Side-chain changes in a minibinder against a microbial PARG domain

The target is the microbial-type PARG catalytic domain-containing protein from Anaerotignum lactatifermentans.

Target sequence: MQESEKSLYTNRALYSPDVIFENNGGLISCDVITCASPNKSAAQKYCNVSNEENMEALKSRIKFLLDVAEDNSVNTLILGAYGAGVFGQSPTEVASVFVETLKNYDYHFANIIFAIPKGKNGNFECFKNVLLRK

Starting binder, 93 residues: EPLLEVLFINNGLVMDIPLDRLDEKSYLFNAEVASEDKIDKPSVINAIKSFLKIFGLEKALKDIEGAKFSEGSDGRLKVSAKLPDKNIGDIFQ

Modelled complex:
């Protein structure tokens, strides 16, 4: 049964190979993973979700996302700030969960890129501080 | 203002990669690098080359061979190189 109540959603993804994108008069292709992050803003506003419940869902979902990419033999993984926008996840917590999950499990990605738009909410700086810490 | 601003992980190296326009004909590649292990210059150069290949910037590969290494005030390794505009193009405009 789906556990989508409380707006944390569930571990479900679509893997879409060879999606075509337009690039300045040319076409490029890449694989796309569609996987919703937990919606912390809605979960806490409407569903009485604790910070701990949200964090467990976030950890589980990020591991699930990375497992999907690994199972599809992804060599280069491009990520955004995953949930740290309108869904209200803390960018520092999201980055920390990515780092810990990548450290704790044996993934074979050759390249990982976090492409995070520079913006007013400081997401890039939070990711930078987490990823470049000693 | 940076032309490109991403965080890149390759072979145990973590780096931020700002690519700033330096003048009318060139860009400055100026990265900070961190690792849990000892950092060696060949590994950093190889990681940067992998990044350039991913973004279709193969014309800049030899420019990275001459990159300069220094230590920043925070103890992080810094890598800089001047990249001619003809080797970068207008990819980031």
């Amino acid at each position: 049964m789906q556990e989508s109540e409380k707006s944390l959603y569930t571990n479900r993804a679509l893997y879409s190979p060879d999606v075509i994108f337009e690039n300045n008069g040319g076409l490029i292709s890449c694989d796309v993973i569609t996987c919703a992050s937990p919606n912390k803003s809605a979960a806490q506003k409407y569903c009485n979700v604790s910070n701990e419940e949200n964090m467990e869902a976030l950890k589980s979902r990020i591991k699930f996302l990375l497992d999907v990419a690994e199972d599809n033999s992804v060599n280069t993984l491009i990520l955004g700030a995953y949930g740290a926008g309108v869904f209200g996840q803390s960018p520092t917590e999201v980055a920390s969960v990515f780092v810990e999950t990548l450290k704790n499990y044996d993934y074979h990605f050759a390249n990982i890129i976090f492409a995070i738009p520079k913006g007013k909410n400081g997401n890039f700086e939070c990711f930078k501080n987490v990823l470049l810490r000693k | 203002e940076p032309l490109l601003e991403v965080l890149f992980i390759n072979n145990g190296l973590v780096m931020d990669i700002p690519l700033d326009r330096l003048d009318e004909k060139s860009y400055l590649f100026n990265a900070e690098v961190a690792s849990e292990d000892k950092i060696d210059k060949p590994s950093v150069i190889n990681a940067i080359k992998s990044f350039l290949k991913i973004f279709g910037l193969e014309k800049a590969l030899k420019d990275i061979e001459g990159a300069k290494f220094s230590e920043g005030s925070d103890g992080r390794l810094k890598v800089s190189a001047k990249l001619p505009d003809k080797n970068i193009g207008d990819i980031f405009q």

All structures and binding effects here are computed predictions, not measurements.

The first design changes the binder with V6->T and A34->R. V6, on strand 1, rests against target A115, and A34, on strand 3, against target L132. After these changes, the binder is predicted to bind as before. T6 adds target I113, and R34 hydrogen bonds to the backbone of target L131 and R133. The extra contacts bring no net benefit, so the starting binder remains the current lead.

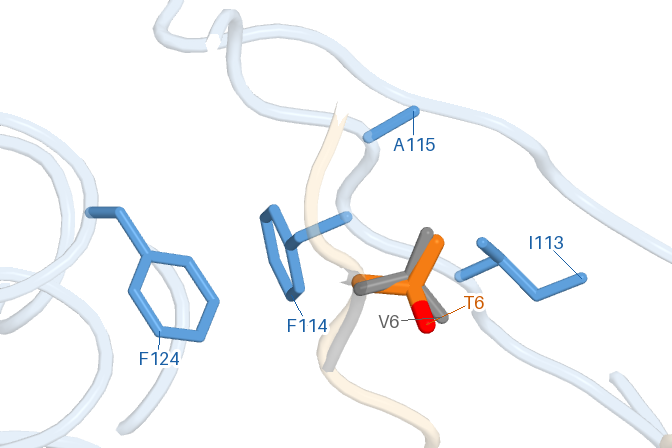
V6->T near target I113, F114, A115 and F124, with the old side chain gray, the new one orange and target residues blue. Only one of the repeated predictions is pictured each time, with dashes for its possible hydrogen bonds; some don't hold up in repeat predictions, and the text doesn't count them.

Next come V6->I and I54->V. V6 touches target A115, while I54, on helix 1, lies against target T76, N111 and I113. This binder is expected to bind about as avidly as the current lead, which stays. I6 reaches target I113 as well, and the shorter V54 keeps only T76. Either both swaps are mild or their effects cancel.

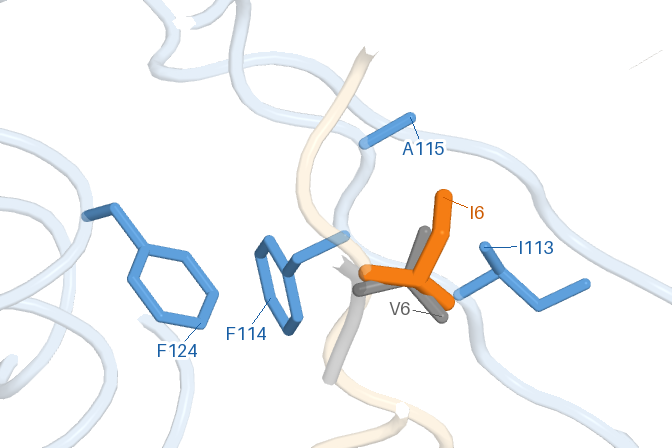
V6->I beside target I113, F114, A115 and F124.

E5->V and F8->A both fall on strand 1, where E5 meets target K118 and F124, and F8 covers target N111 and I113. The variant's predicted affinity sinks far below the current lead's, and it is dropped. No reliable bound structure emerges. Removing the ring plausibly leaves the target's strand uncovered, though the loss of the glutamate could contribute too.

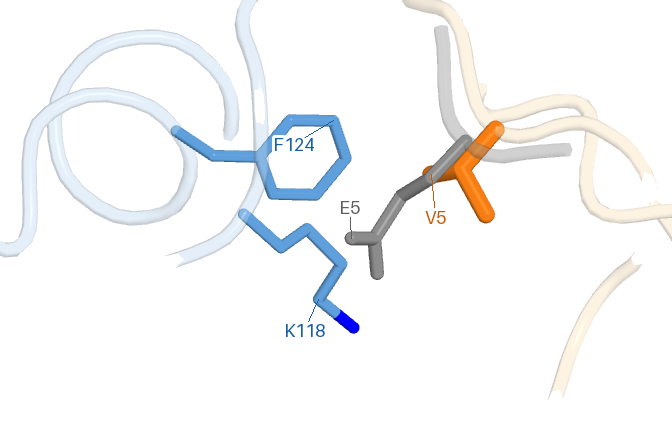
E5->V with target K118 and F124.

The following design combines S26->T and R76->L. S26, on strand 3, has no stable contact with the target. Binder R76, on strand 5, leans on target L132 and hydrogen bonds to its backbone. The predicted outcome is a gain, and this becomes the current lead. T26 still makes no lasting contact, and L76 sits against target K134. Removing a positive charge near the target's lysines may help, as may threonine's preference for strands, but the two effects can't be separated.

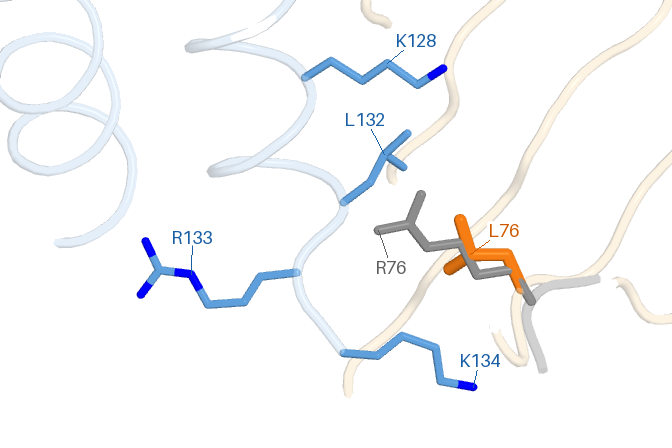
R76->L among target K128, L132, R133 and K134.

On that background come F8->Y and L61->I. F8 lies over target N111 and I113, and L61, on helix 2, is off the interface. In the prediction, the pair makes the binder superior to the current lead, so both are carried forward. Y8 keeps the ring contacts and adds a hydrogen bond to target N111, while I61 stays clear of the target. The new bond is a tempting explanation, but it isn't tested alone.

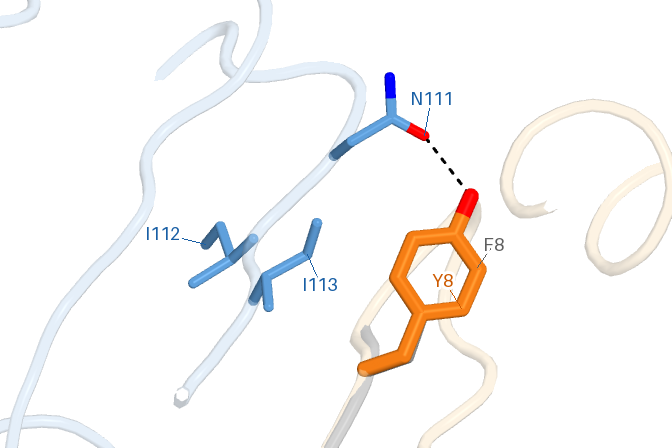
F8->Y against target N111, I112 and I113.

Then Y8->F is paired with P18->S. Y8 has the ring contacts and hydrogen bond just described, and P18, on strand 2, has no steady partner. After these changes, the binder is predicted to bind tighter, and it takes over as the current lead. F8 still covers target N111 and I113, so the hydrogen bond looks dispensable. Binder E5 now lies against target K118, and binder D16 shifts from target L132 to F124. S18 makes no stable contact, but replacing proline may let its strand settle better.

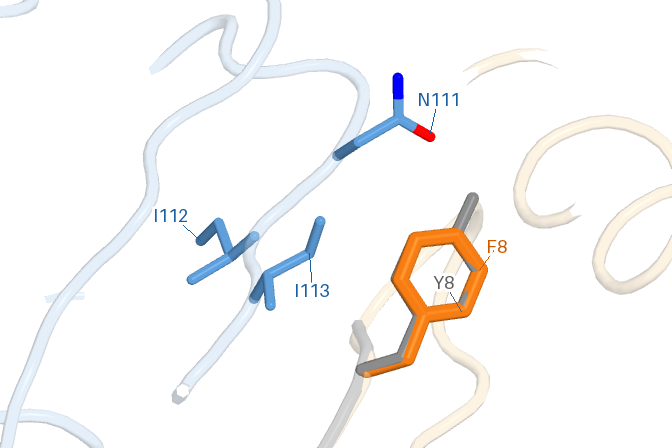
Y8->F with target N111, I112 and I113.

The next pair is A34->W and I54->Q. A34 touches target L132, and I54 at this stage touches target N111 and I113. The binder is expected to hold on about as avidly as the current lead, so neither change is kept. W34 extends to target R133. Q54 gives up I113 but hydrogen bonds to target T76, and binder E32 and D74 gain salt bridges to target K134. Polar gains may be offsetting lost hydrophobic contact.

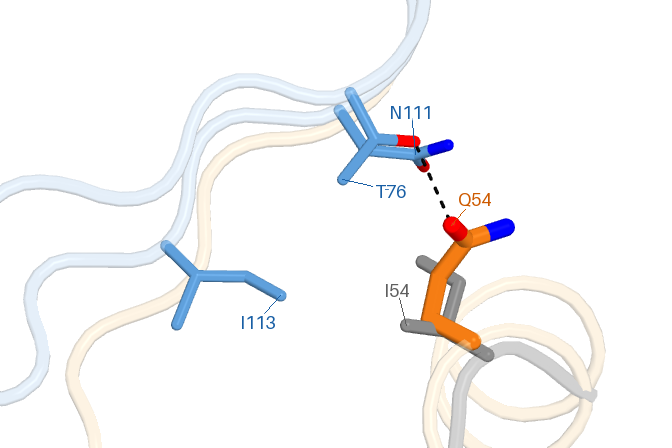
I54->Q near target T76, N111 and I113.

Another design takes N11->S with A34->R. N11, in a loop, only grazes target A110, and A34 rests on target L132. Predicted affinity stays level with the current lead, which is retained. S11 remains marginal, and R34 hydrogen bonds to the backbone of target L131. Meanwhile binder V14 loses target L132, and binder E36 loses its salt bridge to target K103. Again, arginine's longer reach yields no evident advantage.

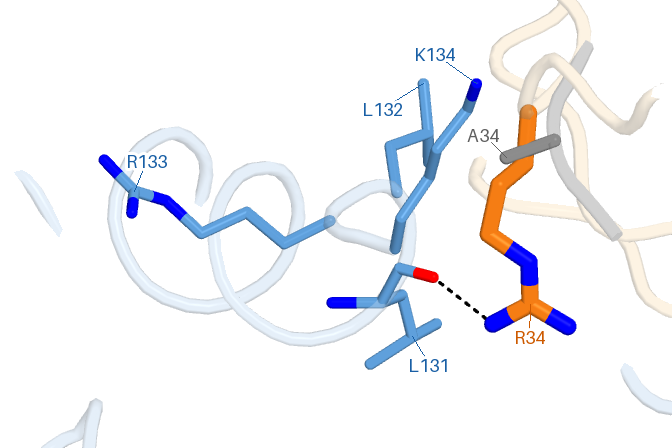
A34->R beside target L131, L132, R133 and K134.

Near the binder's N-terminus, the changes are E1->H and E5->Q. E1 just brushes target K118, whereas E5 forms a salt bridge with it and also touches target F124. The computed outcome is a wash, leaving the current lead in place. H1 makes no steady contact. Q5 keeps both neighbors and replaces the salt bridge with a hydrogen bond, which suggests that a long polar side chain is enough here, charged or not.

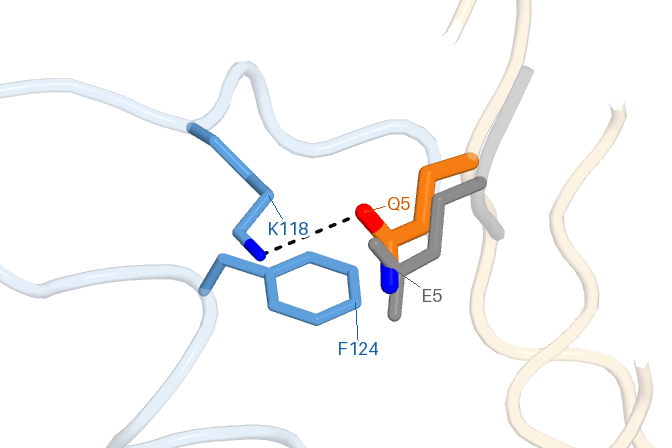
E5->Q with target K118 and F124.

Now L7->R goes in with I54->K. L7, on strand 1, makes a backbone hydrogen bond with target F114 and nestles among target F114, F124, F127, K128 and L131. I54 touches target N111 and I113. These changes are predicted to make the binder far inferior to the current lead, and they are discarded. The binder has no dependable placement on the target. Arginine in a largely hydrophobic pocket, next to a lysine, is the likelier culprit. Position 54 has accepted valine and glutamine, though a charge there may also hurt.

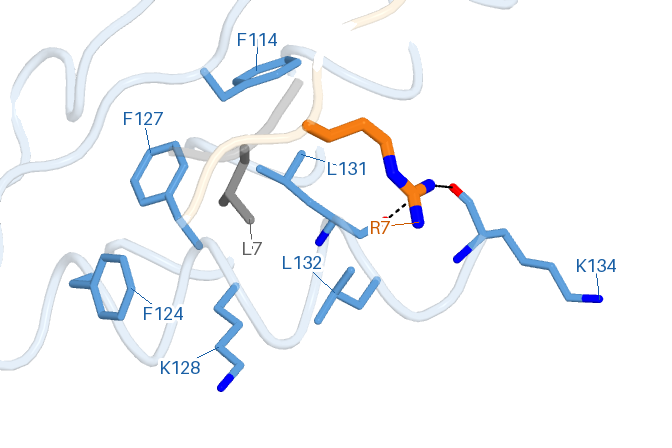
L7->R amid target F114, F124, F127, K128, L131, L132 and K134.

L28->D and A34->V both sit on strand 3. L28 has no regular target contact, and A34 meets target L132. After these changes, the binder is predicted to bind as before, and the current lead stands. D28 stays off the interface, and V34 touches the same leucine as alanine did. With alanine, valine, arginine and tryptophan all accommodated, position 34 looks like a roomy edge site.

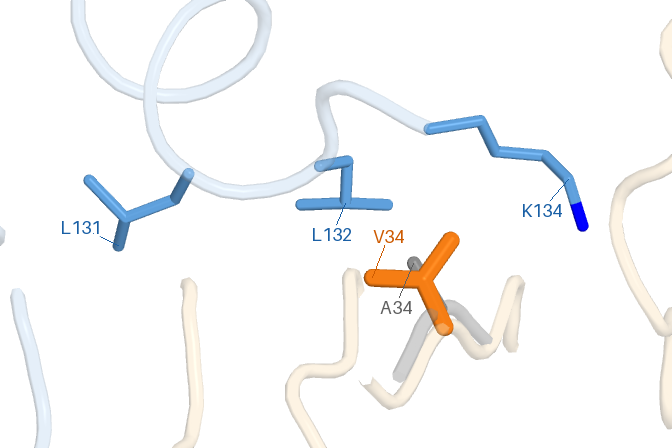
A34->V near target L131, L132 and K134.

Back on strand 1, the changes are E5->L and F8->K. E5 pairs with target K118 and touches F124, while F8 spans target N111 and I113. This binder is expected to bind far less avidly than the current lead and is set aside. Its bound arrangement is too uncertain to read contacts from. Lysine is probably a poor substitute for a flat ring, and leucine can't hydrogen bond to K118 through its side chain. As with E5->V and F8->A, the blame can't be divided.

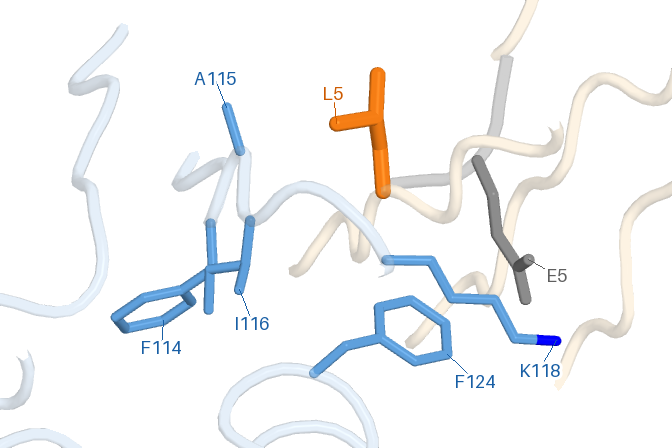
E5->L with target F114, A115, I116, K118 and F124.

The next design carries V6->Y and M15->L. V6 now contacts target I113, and M15, on strand 2, lightly brushes target L132. Predicted affinity falls below the current lead's, so the pair is not kept. Y6 touches target I113 and A115, L15 has no steady contact, and binder D16 moves from target F124 to L132. The contacts don't clearly explain the drop. Tyrosine may be too bulky where the smaller, beta-branched threonine and isoleucine fit, but M15->L could also be responsible.

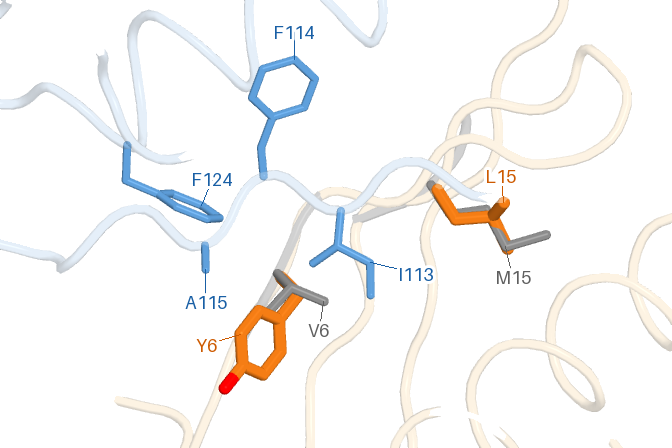
The V6->Y and M15->L design, with target I113, F114, A115 and F124.

N30->E is then combined with E36->D. N30, on strand 3, is away from the interface, and E36, in a loop, forms a salt bridge with target K103. The predicted outcome is a wash, so the current lead is unchanged. E30 finds no partner, and D36 preserves the salt bridge. The loop can apparently make up for the shorter acid.

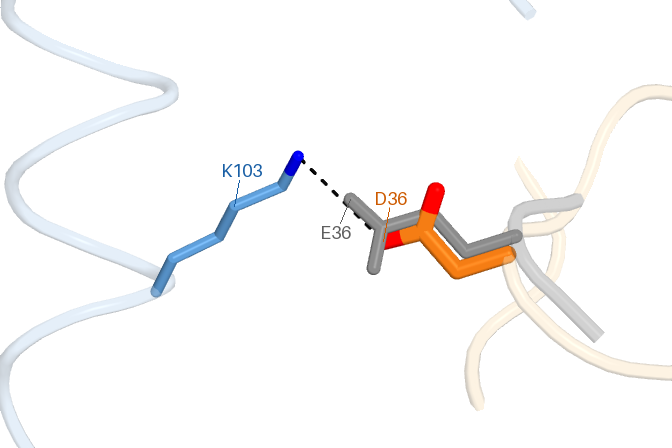
E36->D with target K103.

F8->G and I9->V change neighbors on strand 1. F8 covers target N111 and I113, while I9 lies against target I112 and shares a backbone hydrogen bond with it. The pair is predicted to leave the binder far inferior to the current lead, and it goes no further. No credible complex is obtained. Glycine removes the ring and tends to loosen a strand, so it seems a likelier cause than the modest trim to valine, although neither is isolated.

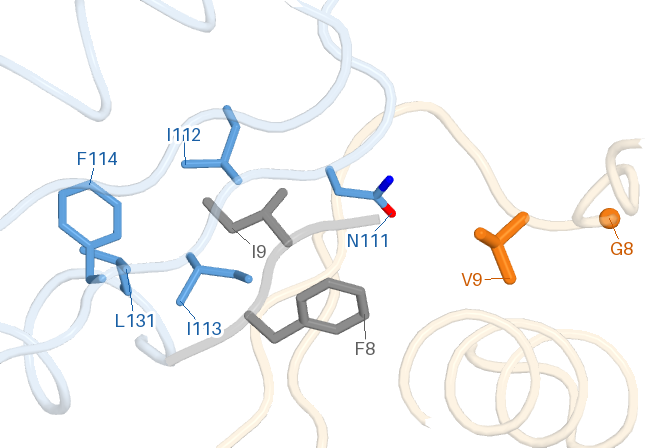
I9->V and F8->G laid onto the earlier design's pose, with target N111, I112, I113, F114 and L131.

Another combination is L7->A with E36->K. L7 fills the pocket lined by target F114, F124, F127, K128 and L131, and E36 pairs with target K103. After these changes, the binder is predicted to bind far more loosely, and the current lead stays. A7 keeps the backbone hydrogen bond to F114 but loses the pocket contacts, and K36 has no stable partner. The emptied pocket is probably the main cost, since the K103 bridge also vanished in an earlier design that held level. Charge reversal might add to the penalty.

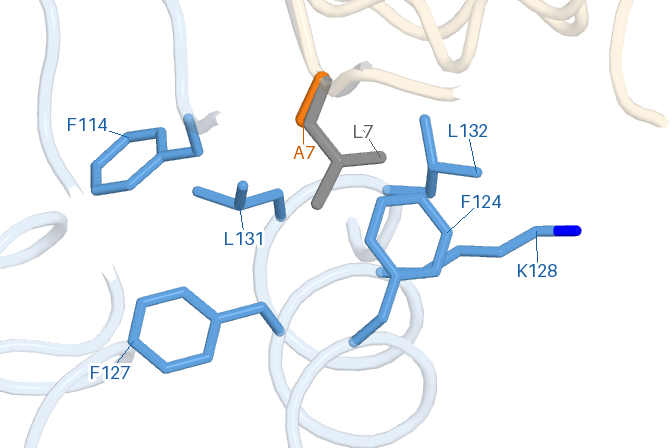
L7->A among target F114, F124, F127, K128, L131 and L132.

S18->E comes with G66->K. Neither S18, on strand 2, nor G66, on helix 2, has a steady target contact. The binder is expected to bind about as avidly as the current lead, which is kept. E18 and K66 also stay clear of the target, which probably explains why the new charges are tolerated.

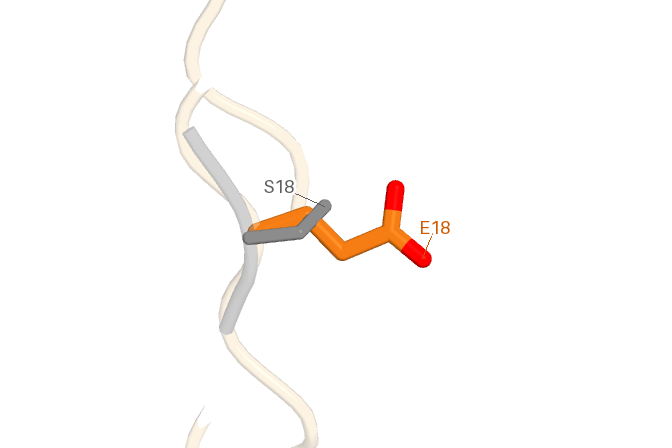
S18->E, with no target residue close enough to be drawn.

The best design overall is the one reached with Y8->F and P18->S. Its net changes are P18->S, S26->T, L61->I and R76->L, and it is predicted to bind far better than the starting binder, with a confidently modelled interface. None of these positions is a steady contact in the final model, so the benefit may be indirect, through the binder's fold or charge.

Final binder: EPLLEVLFINNGLVMDISLDRLDEKTYLFNAEVASEDKIDKPSVINAIKSFLKIFGLEKAIKDIEGAKFSEGSDGLLKVSAKLPDKNIGDIFQ

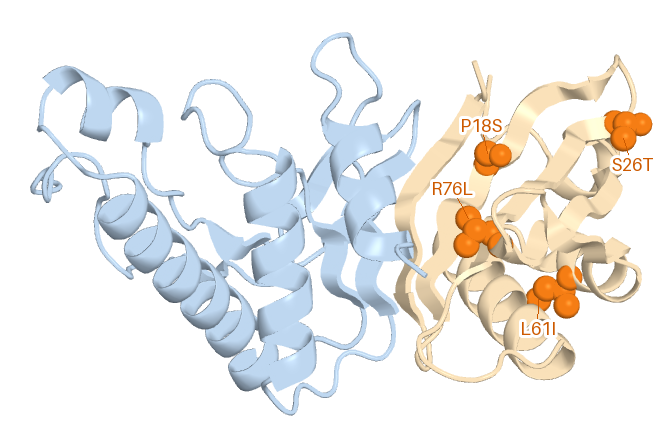
The whole final complex, with the target pale blue, the binder pale orange and side chains that differ from the start as orange spheres.

For this target, the predictions favor a binder strand that pairs with the target's strand, through backbone hydrogen bonds from binder L7 to target F114 and from binder I9 to target I112. Position 7 wants a hydrophobic side chain like leucine to fill the pocket by target F114, F124, F127 and L131. Position 8 wants an aromatic ring, phenylalanine or tyrosine, over target N111 and I113. Binder position 5 suits glutamate or glutamine facing target K118, and position 6 suits a small or medium beta-branched residue.

Around that core, the favored model has binder N10 hydrogen bonding to target A110 and N111, V14 against target L131 and L132, and F55 against target I113, though none of these binder residues was varied. Binder acids D16 and E32 meet target K128, and either acid at 36 can meet target K103. Binder positions 34 and 54 allow variety with no predicted gain. The predictions argue against shrinking or charging binder positions 7 and 8 and, more tentatively, against a hydrophobic residue at 5 or a bulky ring at 6, bearing in mind that each was tried alongside a second change.